The target is a DUF1659 domain-containing protein from Thermotogota: MGLNDPVNVDLTQKVAVLILDTGVLKNEKPVLKRIRFPVLSTATNQQVYDAAYALAEYTEYSVYDIEIQNMDSLDPID

The starting antibody Fv, with heavy (H:) and light (L:) chains each numbered sequentially: VH: EVQLQQSGPVLVKPGASVKISCKASGYTFTDSFMHWVRQSNGKSLEWIGRIDAEDGEASYKHNFKDKASLTVDKSSSTAYMELHSLTSEDSAVYYCARLPLDYWGQGTTLTVSS VL: QAVVTQESALTTSPGETVTLTCRSSTGAVTESIPSNWVQEKPDHLFTGLIAGTSIRFPGVPARFSGSLIGDKAALTITGAQTEDEAIYFCALWIDREFVFGGGTKLTVL

Modelled complex:
Amino acid sequence: MGLNDPVNVDLTQKVAVLILDTGVLKNEKPVLKRIRFPVLSTATNQQVYDAAYALAEYTEYSVYDIEIQNMDSLDPID
Amino acid sequence: EVQLQQSGPVLVKPGASVKISCKASGYTFTDSFMHWVRQSNGKSLEWIGRIDAEDGEASYKHNFKDKASLTVDKSSSTAYMELHSLTSEDSAVYYCARLPLDYWGQGTTLTVSS
Amino acid sequence: QAVVTQESALTTSPGETVTLTCRSSTGAVTESIPSNWVQEKPDHLFTGLIAGTSIRFPGVPARFSGSLIGDKAALTITGAQTEDEAIYFCALWIDREFVFGGGTKLTVL
């Protein structure tokens, strides 16, 4: 497989990133903790959001932010 | 690609202590908590405690506070559980599992026999 | 001291829909009490299926779904297959502790 081969976008990997505020400051910025957990590519944004907030209950920290990371493969067309 | 590889089976006498290891690979070890769970004789699972892999802070179920001690070695991506003052009631298969319980170790069988 | 209760055993057939439930002695299982579902297969092979009540992990077949039904957490297998024969545990995060149910042995005949 090489340069300029036509490609398909295959396989979407979706990872939820739960970003927690530890309540600690360093250099006047919050110290954050990230927990990454895999989700299905078909999970809706609302499902991920609700699951992340539910998972924050496993910790003593408050939710600072929730992100989604998407990763796709580019595969040559046969 | 996430793997949790536990140390092998242990046979000890009552009163002993043992240390079980759980080596993590395939993810950033400090991005999660490591939980420890046991299963006695194919029965229900009991949660023992958890440790924050970033700062080493651990919390325990109340009845395991004097039984278990959790530590981590960030340089080797390894979590440890030391079990103290073992009795036959502690015979079980012990598991590590990361938050959110998607990946589990293969289990470490502990037999405490007089 | 919460007690989490599951059906001890259920039997189903290939292609059927089966629902496993997970109840807490302390009250209704709600969105604020996240639930996990874990599959145990022979030789102590544990695999996570569901977290946060409804999020299916990658690699878990689409026939598995998690939800709240009434006051319980539920795992539904839509179109059960013979390889789904296993023990299924739920876990609830209650009072800063995981509390596991006793597990449901699912037989697929």

All structures and binding effects described here come from computer prediction, not from experiment.

## Variant 1

Q: What follows from leucine in place of L:Pro34 (CDR-L1) and glutamate in place of L:Trp93 (CDR-L3)?

A: Predicted binding is much weaker, with no reliable pose. Both original rings rest against target Glu57 and Tyr58, and the tryptophan hydrogen-bonds to the Glu57 backbone. Losing them, or adding acid near Glu57, may be responsible.

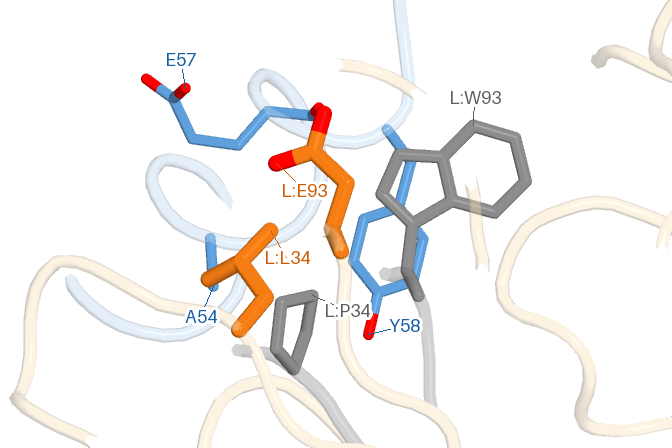
L:Pro34 to leucine and L:Trp93 to glutamate near Glu57 and Tyr58, with old side chains gray, new ones orange and target residues blue. In every panel, a dashed line is a polar contact in that particular model; the description keeps to bonds found in a majority of the models.

## Variant 2

Q: How does CDR-H3 take lysine in place of H:Leu99 and asparagine in place of H:Asp102?

A: Predicted binding weakens sharply, and the placement becomes uncertain. The leucine lies against target Tyr58, while the aspartate only grazes Pro38. Burying a charge where leucine sat is a plausible cost.

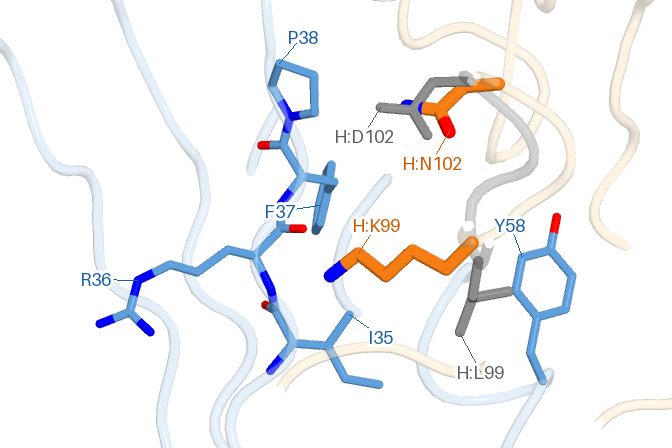
H:Leu99 to lysine and H:Asp102 to asparagine, laid onto the earlier pose near Pro38 and Tyr58.

## Variant 3

Q: What about glutamine in place of H:Pro100 (CDR-H3) and aspartate in place of L:Arg56 (CDR-L2)?

A: Predicted binding is about unchanged. Glutamine keeps proline's contact with target Leu55 and adds Tyr58, while aspartate gives up arginine's contact with Leu40. The starting design remains the template.

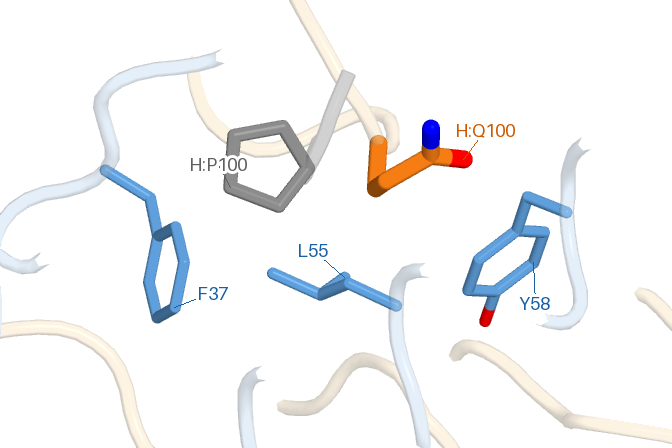
H:Pro100 to glutamine, with Phe37, Leu55 and Tyr58.

## Variant 4

Q: What does aspartate in place of L:Gly52 (CDR-L2) do?

A: It makes predicted binding weaker. Glycine only brushes the target helix at Ala54 and Tyr58. Aspartate meets Ala54 and its backbone hydrogen-bonds to Tyr58, but its charge lies near Glu57, and repulsion probably outweighs those gains.

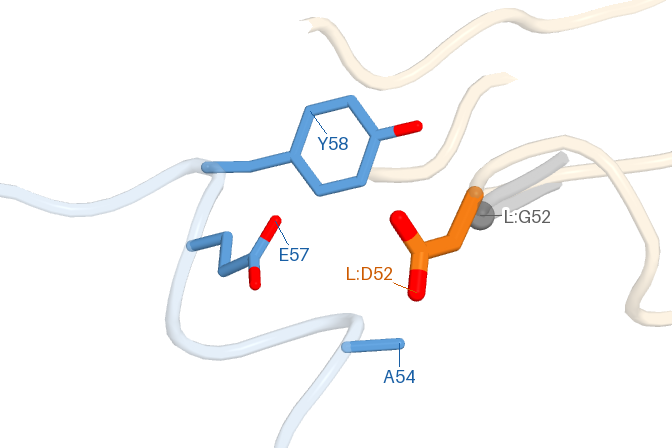
L:Gly52 to aspartate near Ala54, Glu57 and Tyr58, with the old binder laid onto the new pose.

## Variant 5

Q: How does the design fare with glutamine in place of L:Arg56 and phenylalanine in place of L:Arg96 (CDR-L3)?

A: Predicted binding is stronger, and this becomes the template. Phenylalanine trades a salt bridge with target Glu60 for packing against Thr59 and Glu60. Glutamine lets go of Leu40, and L:Ile55 gains Leu55. Better packing may help, though neither substitution can be credited alone.

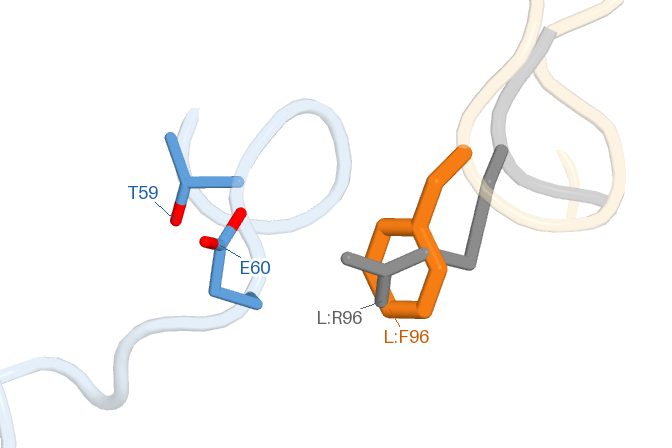
L:Arg96 to phenylalanine, beside Thr59 and Glu60.

## Variant 6

Q: What comes of phenylalanine in place of L:Pro34 and valine in place of L:Pro58 (CDR-L2)?

A: Much weaker predicted binding, without a dependable pose. L:Pro34 sits against target Glu57 and Tyr58, and L:Pro58 against Pro38 and Val39. Proline restricts the backbone, so loop shape may suffer along with these contacts.

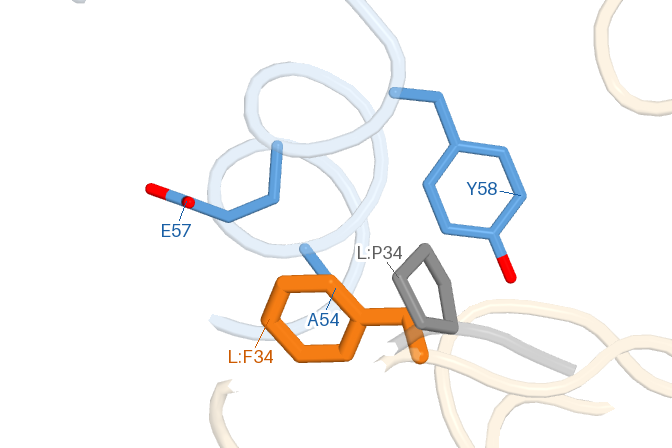
L:Pro34 to phenylalanine, near Ala54, Glu57 and Tyr58.

## Variant 7

Q: What is the effect of glutamate in place of H:Pro100?

A: Predicted binding strengthens, and the template takes the substitution. Proline touches target Leu55, whereas glutamate reaches Phe37 and Tyr58. Its neighbor H:Leu99 moves from Tyr58 to Phe37 and Pro38. This repacking may explain the gain, since the glutamate itself shows no salt bridge.

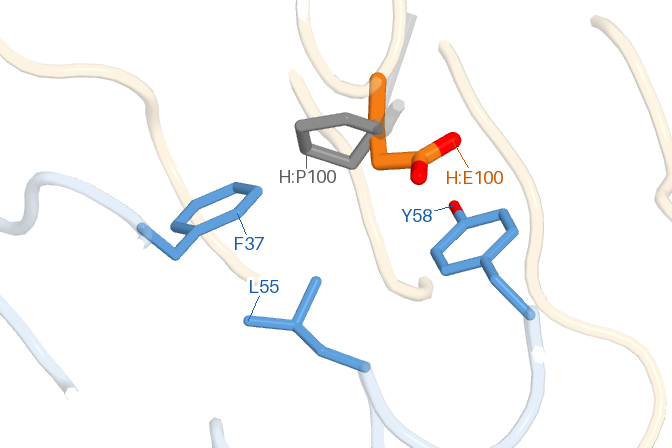
H:Pro100 to glutamate, among Phe37, Leu55 and Tyr58.

## Variant 8

Q: What happens with tyrosine in place of H:Arg50 and isoleucine in place of H:Asp55 (both CDR-H2), plus histidine in place of L:Pro34?

A: Predicted binding is far weaker. Arginine's hydrogen bond to the target's Tyr58 backbone and aspartate's salt bridge with Lys33 disappear, and their replacements hardly reach the target. Histidine hydrogen-bonds to Glu57, but the pose shifts and H:Leu99 leaves Phe37 and Pro38.

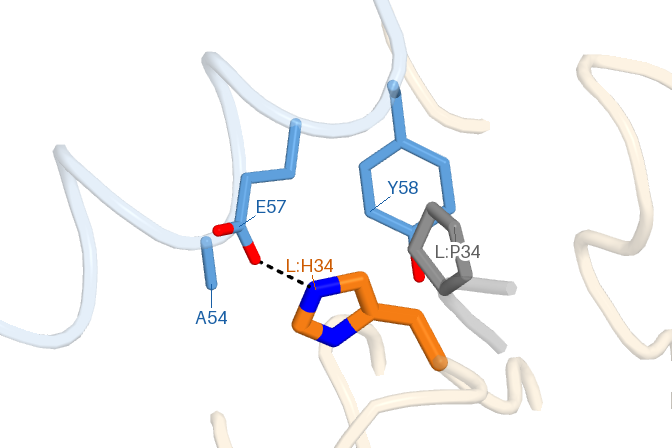
L:Pro34 to histidine, with Ala54, Glu57 and Tyr58.

## Variant 9

Q: What results from proline in place of H:Glu100, aspartate in place of L:Pro34 and tyrosine in place of L:Phe98 (CDR-L3)?

A: Predicted binding falls steeply. Proline returns to target Leu55, undoing a favorable substitution, and aspartate brings a like charge close to Glu57. Both probably hurt. Tyrosine contacts Tyr58, as phenylalanine does.

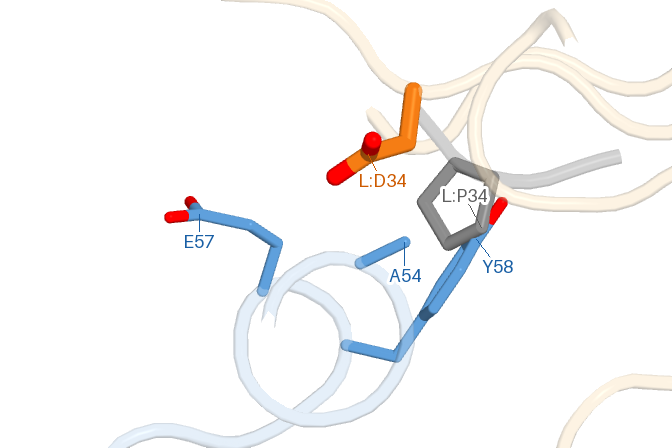
L:Pro34 to aspartate, near Ala54, Glu57 and Tyr58.

## Variant 10

Q: How do valine in place of L:Asn36 (CDR-L1) and methionine in place of L:Ile55 (CDR-L2) perform?

A: They leave predicted binding much weaker. Methionine keeps isoleucine's contacts with target Phe37, Ala51 and Leu55. Valine's side chain cannot make asparagine's hydrogen bond to Tyr58, the likelier cause, even though L:Ser35 gains a backbone bond to that tyrosine.

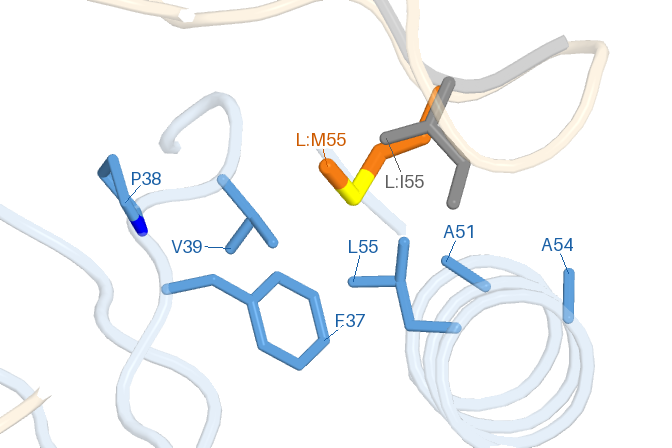
L:Ile55 to methionine, with Phe37, Ala51 and Leu55.

## Variant 11

Q: What about glutamate in place of H:Asp31 (CDR-H1), tryptophan in place of H:Asp55 and serine in place of L:Glu31 (CDR-L1)?

A: Predicted binding is stronger, and all three enter the template. The longer acid at H:31 moves its salt bridge from target Arg36 to Arg34, and its backbone hydrogen-bonds to that of Arg36. Tryptophan exchanges a Lys33 salt bridge for packing against Thr22, Val31 and Lys33. Serine removes an acid at the edge of Glu57. Any of these could contribute.

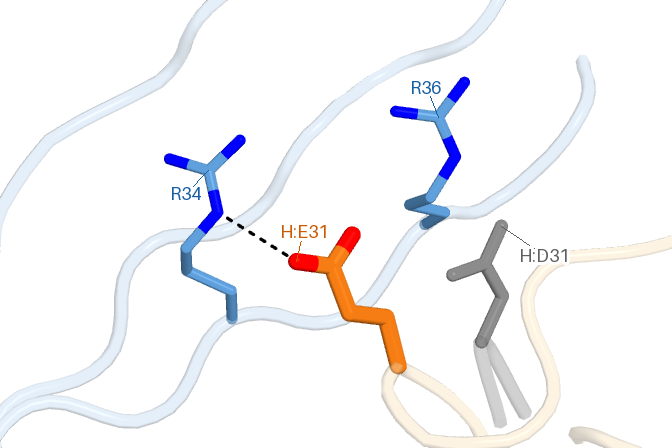
H:Asp31 to glutamate, beside Arg34 and Arg36.

## Variant 12

Q: What follows from serine in place of H:Glu54 (CDR-H2), arginine in place of L:Gly52 and glutamate in place of L:Ile55?

A: Predicted binding is far weaker, and no trustworthy pose emerges. In the template, H:Glu54 pairs with target Lys33, the glycine backbone hydrogen-bonds to Tyr58, and isoleucine covers Ala51 and Leu55. Arginine may crowd the helix, and glutamate is a poor match for that nonpolar patch.

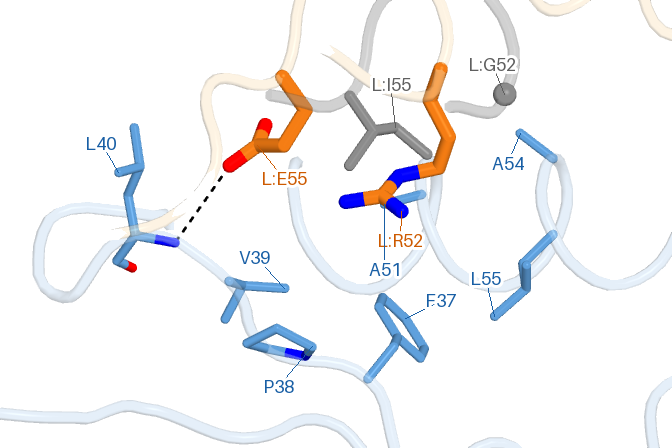
L:Gly52 to arginine and L:Ile55 to glutamate, near Ala51, Ala54 and Leu55.

## Variant 13

Q: What do serine in place of H:Asp102 and lysine in place of L:Phe96 bring?

A: Stronger predicted binding, so both are carried forward. Serine loses a marginal contact with target Pro38. Lysine drops Thr59 but stays against Glu60, where positive charge may suit, although no salt bridge appears. Elsewhere, L:Ile55 gains Ala54 and L:Phe57 gains Pro38. The contacts do not single out a cause.

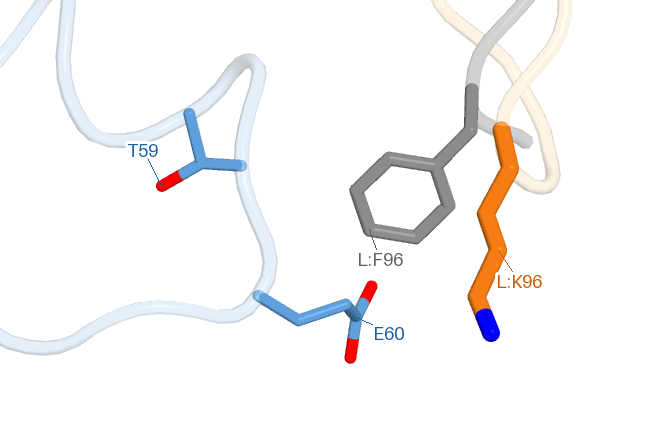
L:Phe96 to lysine, beside Thr59 and Glu60.

## Variant 14

Q: How does the template respond to serine in place of H:Glu31 and aspartate in place of L:Pro34?

A: Predicted binding weakens greatly, leaving the pose unresolved. Serine cannot keep the salt bridges that glutamate now makes with both target Arg34 and Arg36. Aspartate, replacing the ring against Glu57 and Tyr58, may again be repelled.

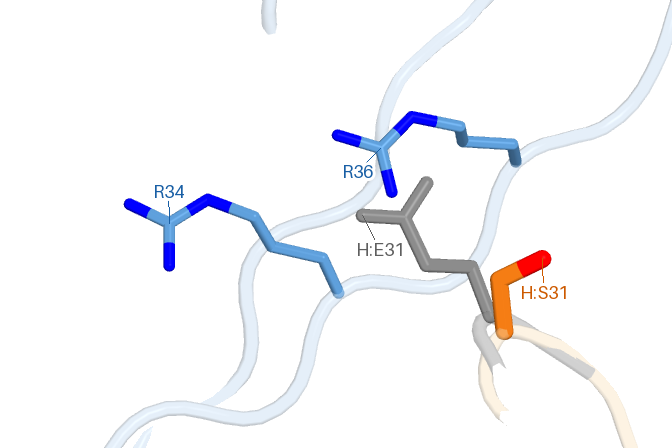
H:Glu31 to serine, with Arg34 and Arg36.

## Variant 15

Q: What happens in CDR-L1 with threonine in place of L:Pro34 and aspartate in place of L:Ser35?

A: Predicted binding is weaker. Threonine keeps proline's contact with target Tyr58 but loses Glu57, while aspartate, like serine, only skims Tyr58. Reduced packing or added acid near Glu57 could account for the decline.

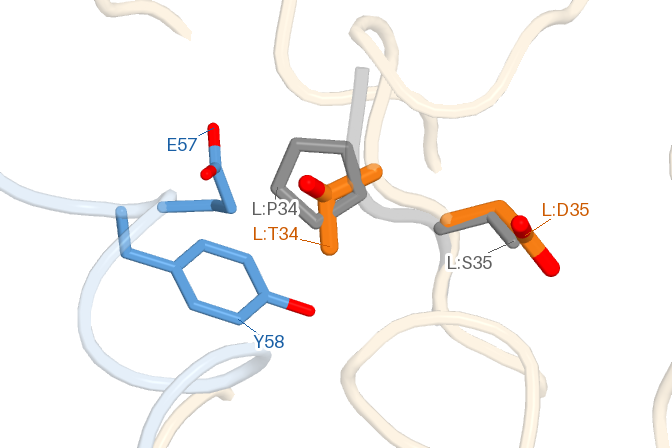
L:Pro34 to threonine and L:Ser35 to aspartate, near Glu57 and Tyr58.

## Variant 16

Q: What comes of tryptophan in place of H:Glu54 and methionine in place of L:Pro58?

A: Predicted binding is much weaker. Glutamate only grazes target Lys33 in this template, and tryptophan finds no lasting partner. Methionine retains Leu40 but loses proline's contacts with Pro38 and Val39, a plausible cause. Several CDR-H1 polar contacts also vanish.

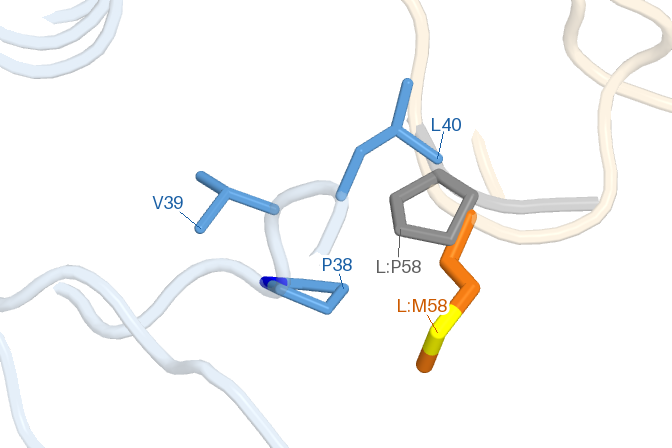
L:Pro58 to methionine, with Pro38, Val39 and Leu40.

## Variant 17

Q: What results from isoleucine in place of H:Glu31, aspartate in place of H:Trp55 and alanine in place of H:Glu100?

A: Predicted binding weakens. Isoleucine loses the salt bridges with target Arg34 and Arg36 and the backbone bond to Arg36. Aspartate swaps tryptophan's packing for a Lys33 salt bridge, while alanine still touches Tyr58.

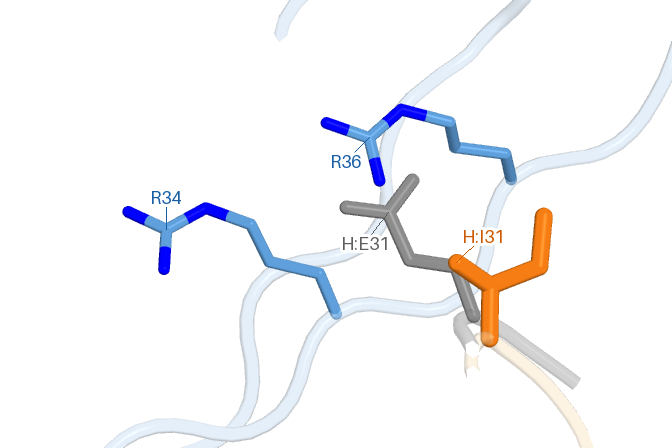
H:Glu31 to isoleucine, beside Arg34 and Arg36.

## Variant 18

Q: What does aspartate in place of H:Trp55 do alone?

A: Predicted binding stays about the same, and the template is kept. A salt bridge with target Lys33 apparently offsets the lost packing against Thr22, Val31, Leu32 and Lys33, along with some lost CDR-H1 polar contacts. Variant 17's decline therefore probably arises at H:31 or H:100.

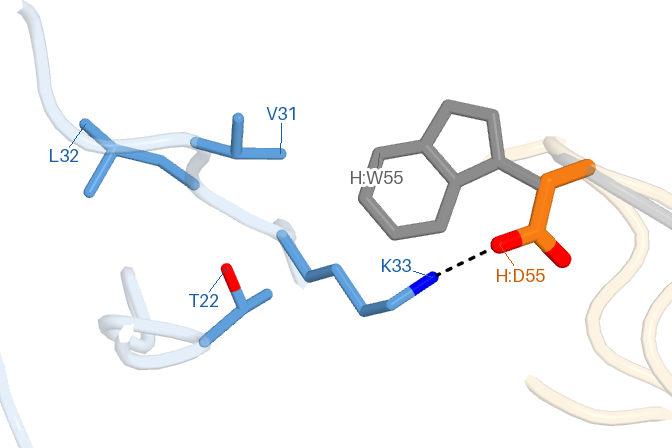
H:Trp55 to aspartate, with Thr22, Val31, Leu32 and Lys33.

## What the target wants

The best design is variant 13, with far stronger predicted binding than the start. It carries H:Glu31, H:Trp55, H:Glu100, H:Ser102, L:Ser31, L:Gln56 and L:Lys96: VH: EVQLQQSGPVLVKPGASVKISCKASGYTFTESFMHWVRQSNGKSLEWIGRIDAEWGEASYKHNFKDKASLTVDKSSSTAYMELHSLTSEDSAVYYCARLELSYWGQGTTLTVSS VL: QAVVTQESALTTSPGETVTLTCRSSTGAVTSSIPSNWVQEKPDHLFTGLIAGTSIQFPGVPARFSGSLIGDKAALTITGAQTEDEAIYFCALWIDKEFVFGGGTKLTVL

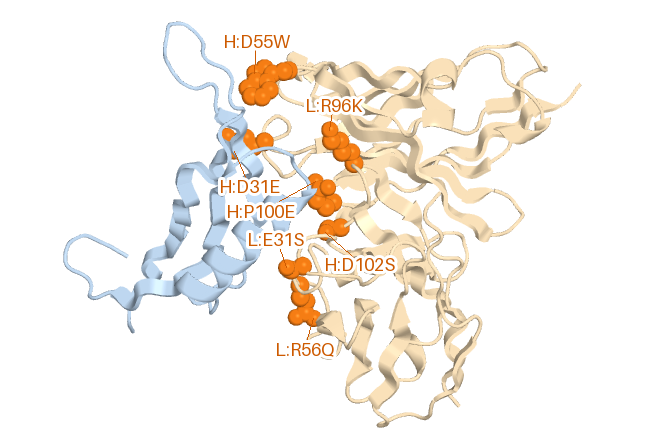
The final complex, with the target pale blue, the binder pale orange and side chains that differ from the start as orange spheres.

The predictions favor surrounding target Tyr58 with the rings of L:Pro34, L:Trp93 and L:Phe98, plus hydrogen bonds from L:Asn36, H:Arg50 and the L:Gly52 backbone. Glutamate beats proline at H:100. The nonpolar surface formed by Phe37 to Leu40, Ala51 and Leu55 suits H:Leu99, L:Ile55, L:Phe57 and L:Pro58.

Along the target's basic strand, the predictions favor acids: H:Glu31 for Arg34 and Arg36, and H:Asp52 for Lys33. H:55 accepts tryptophan or aspartate, and lysine at L:96 sits beside Glu60 in the best design.

They argue against acids near Glu57, charges at H:99 or L:55, and replacing L:Pro34 or L:Pro58. Every variant that changes either proline has weaker predicted binding, though always with other substitutions present, and only the caution about Glu57 draws on a single-substitution test.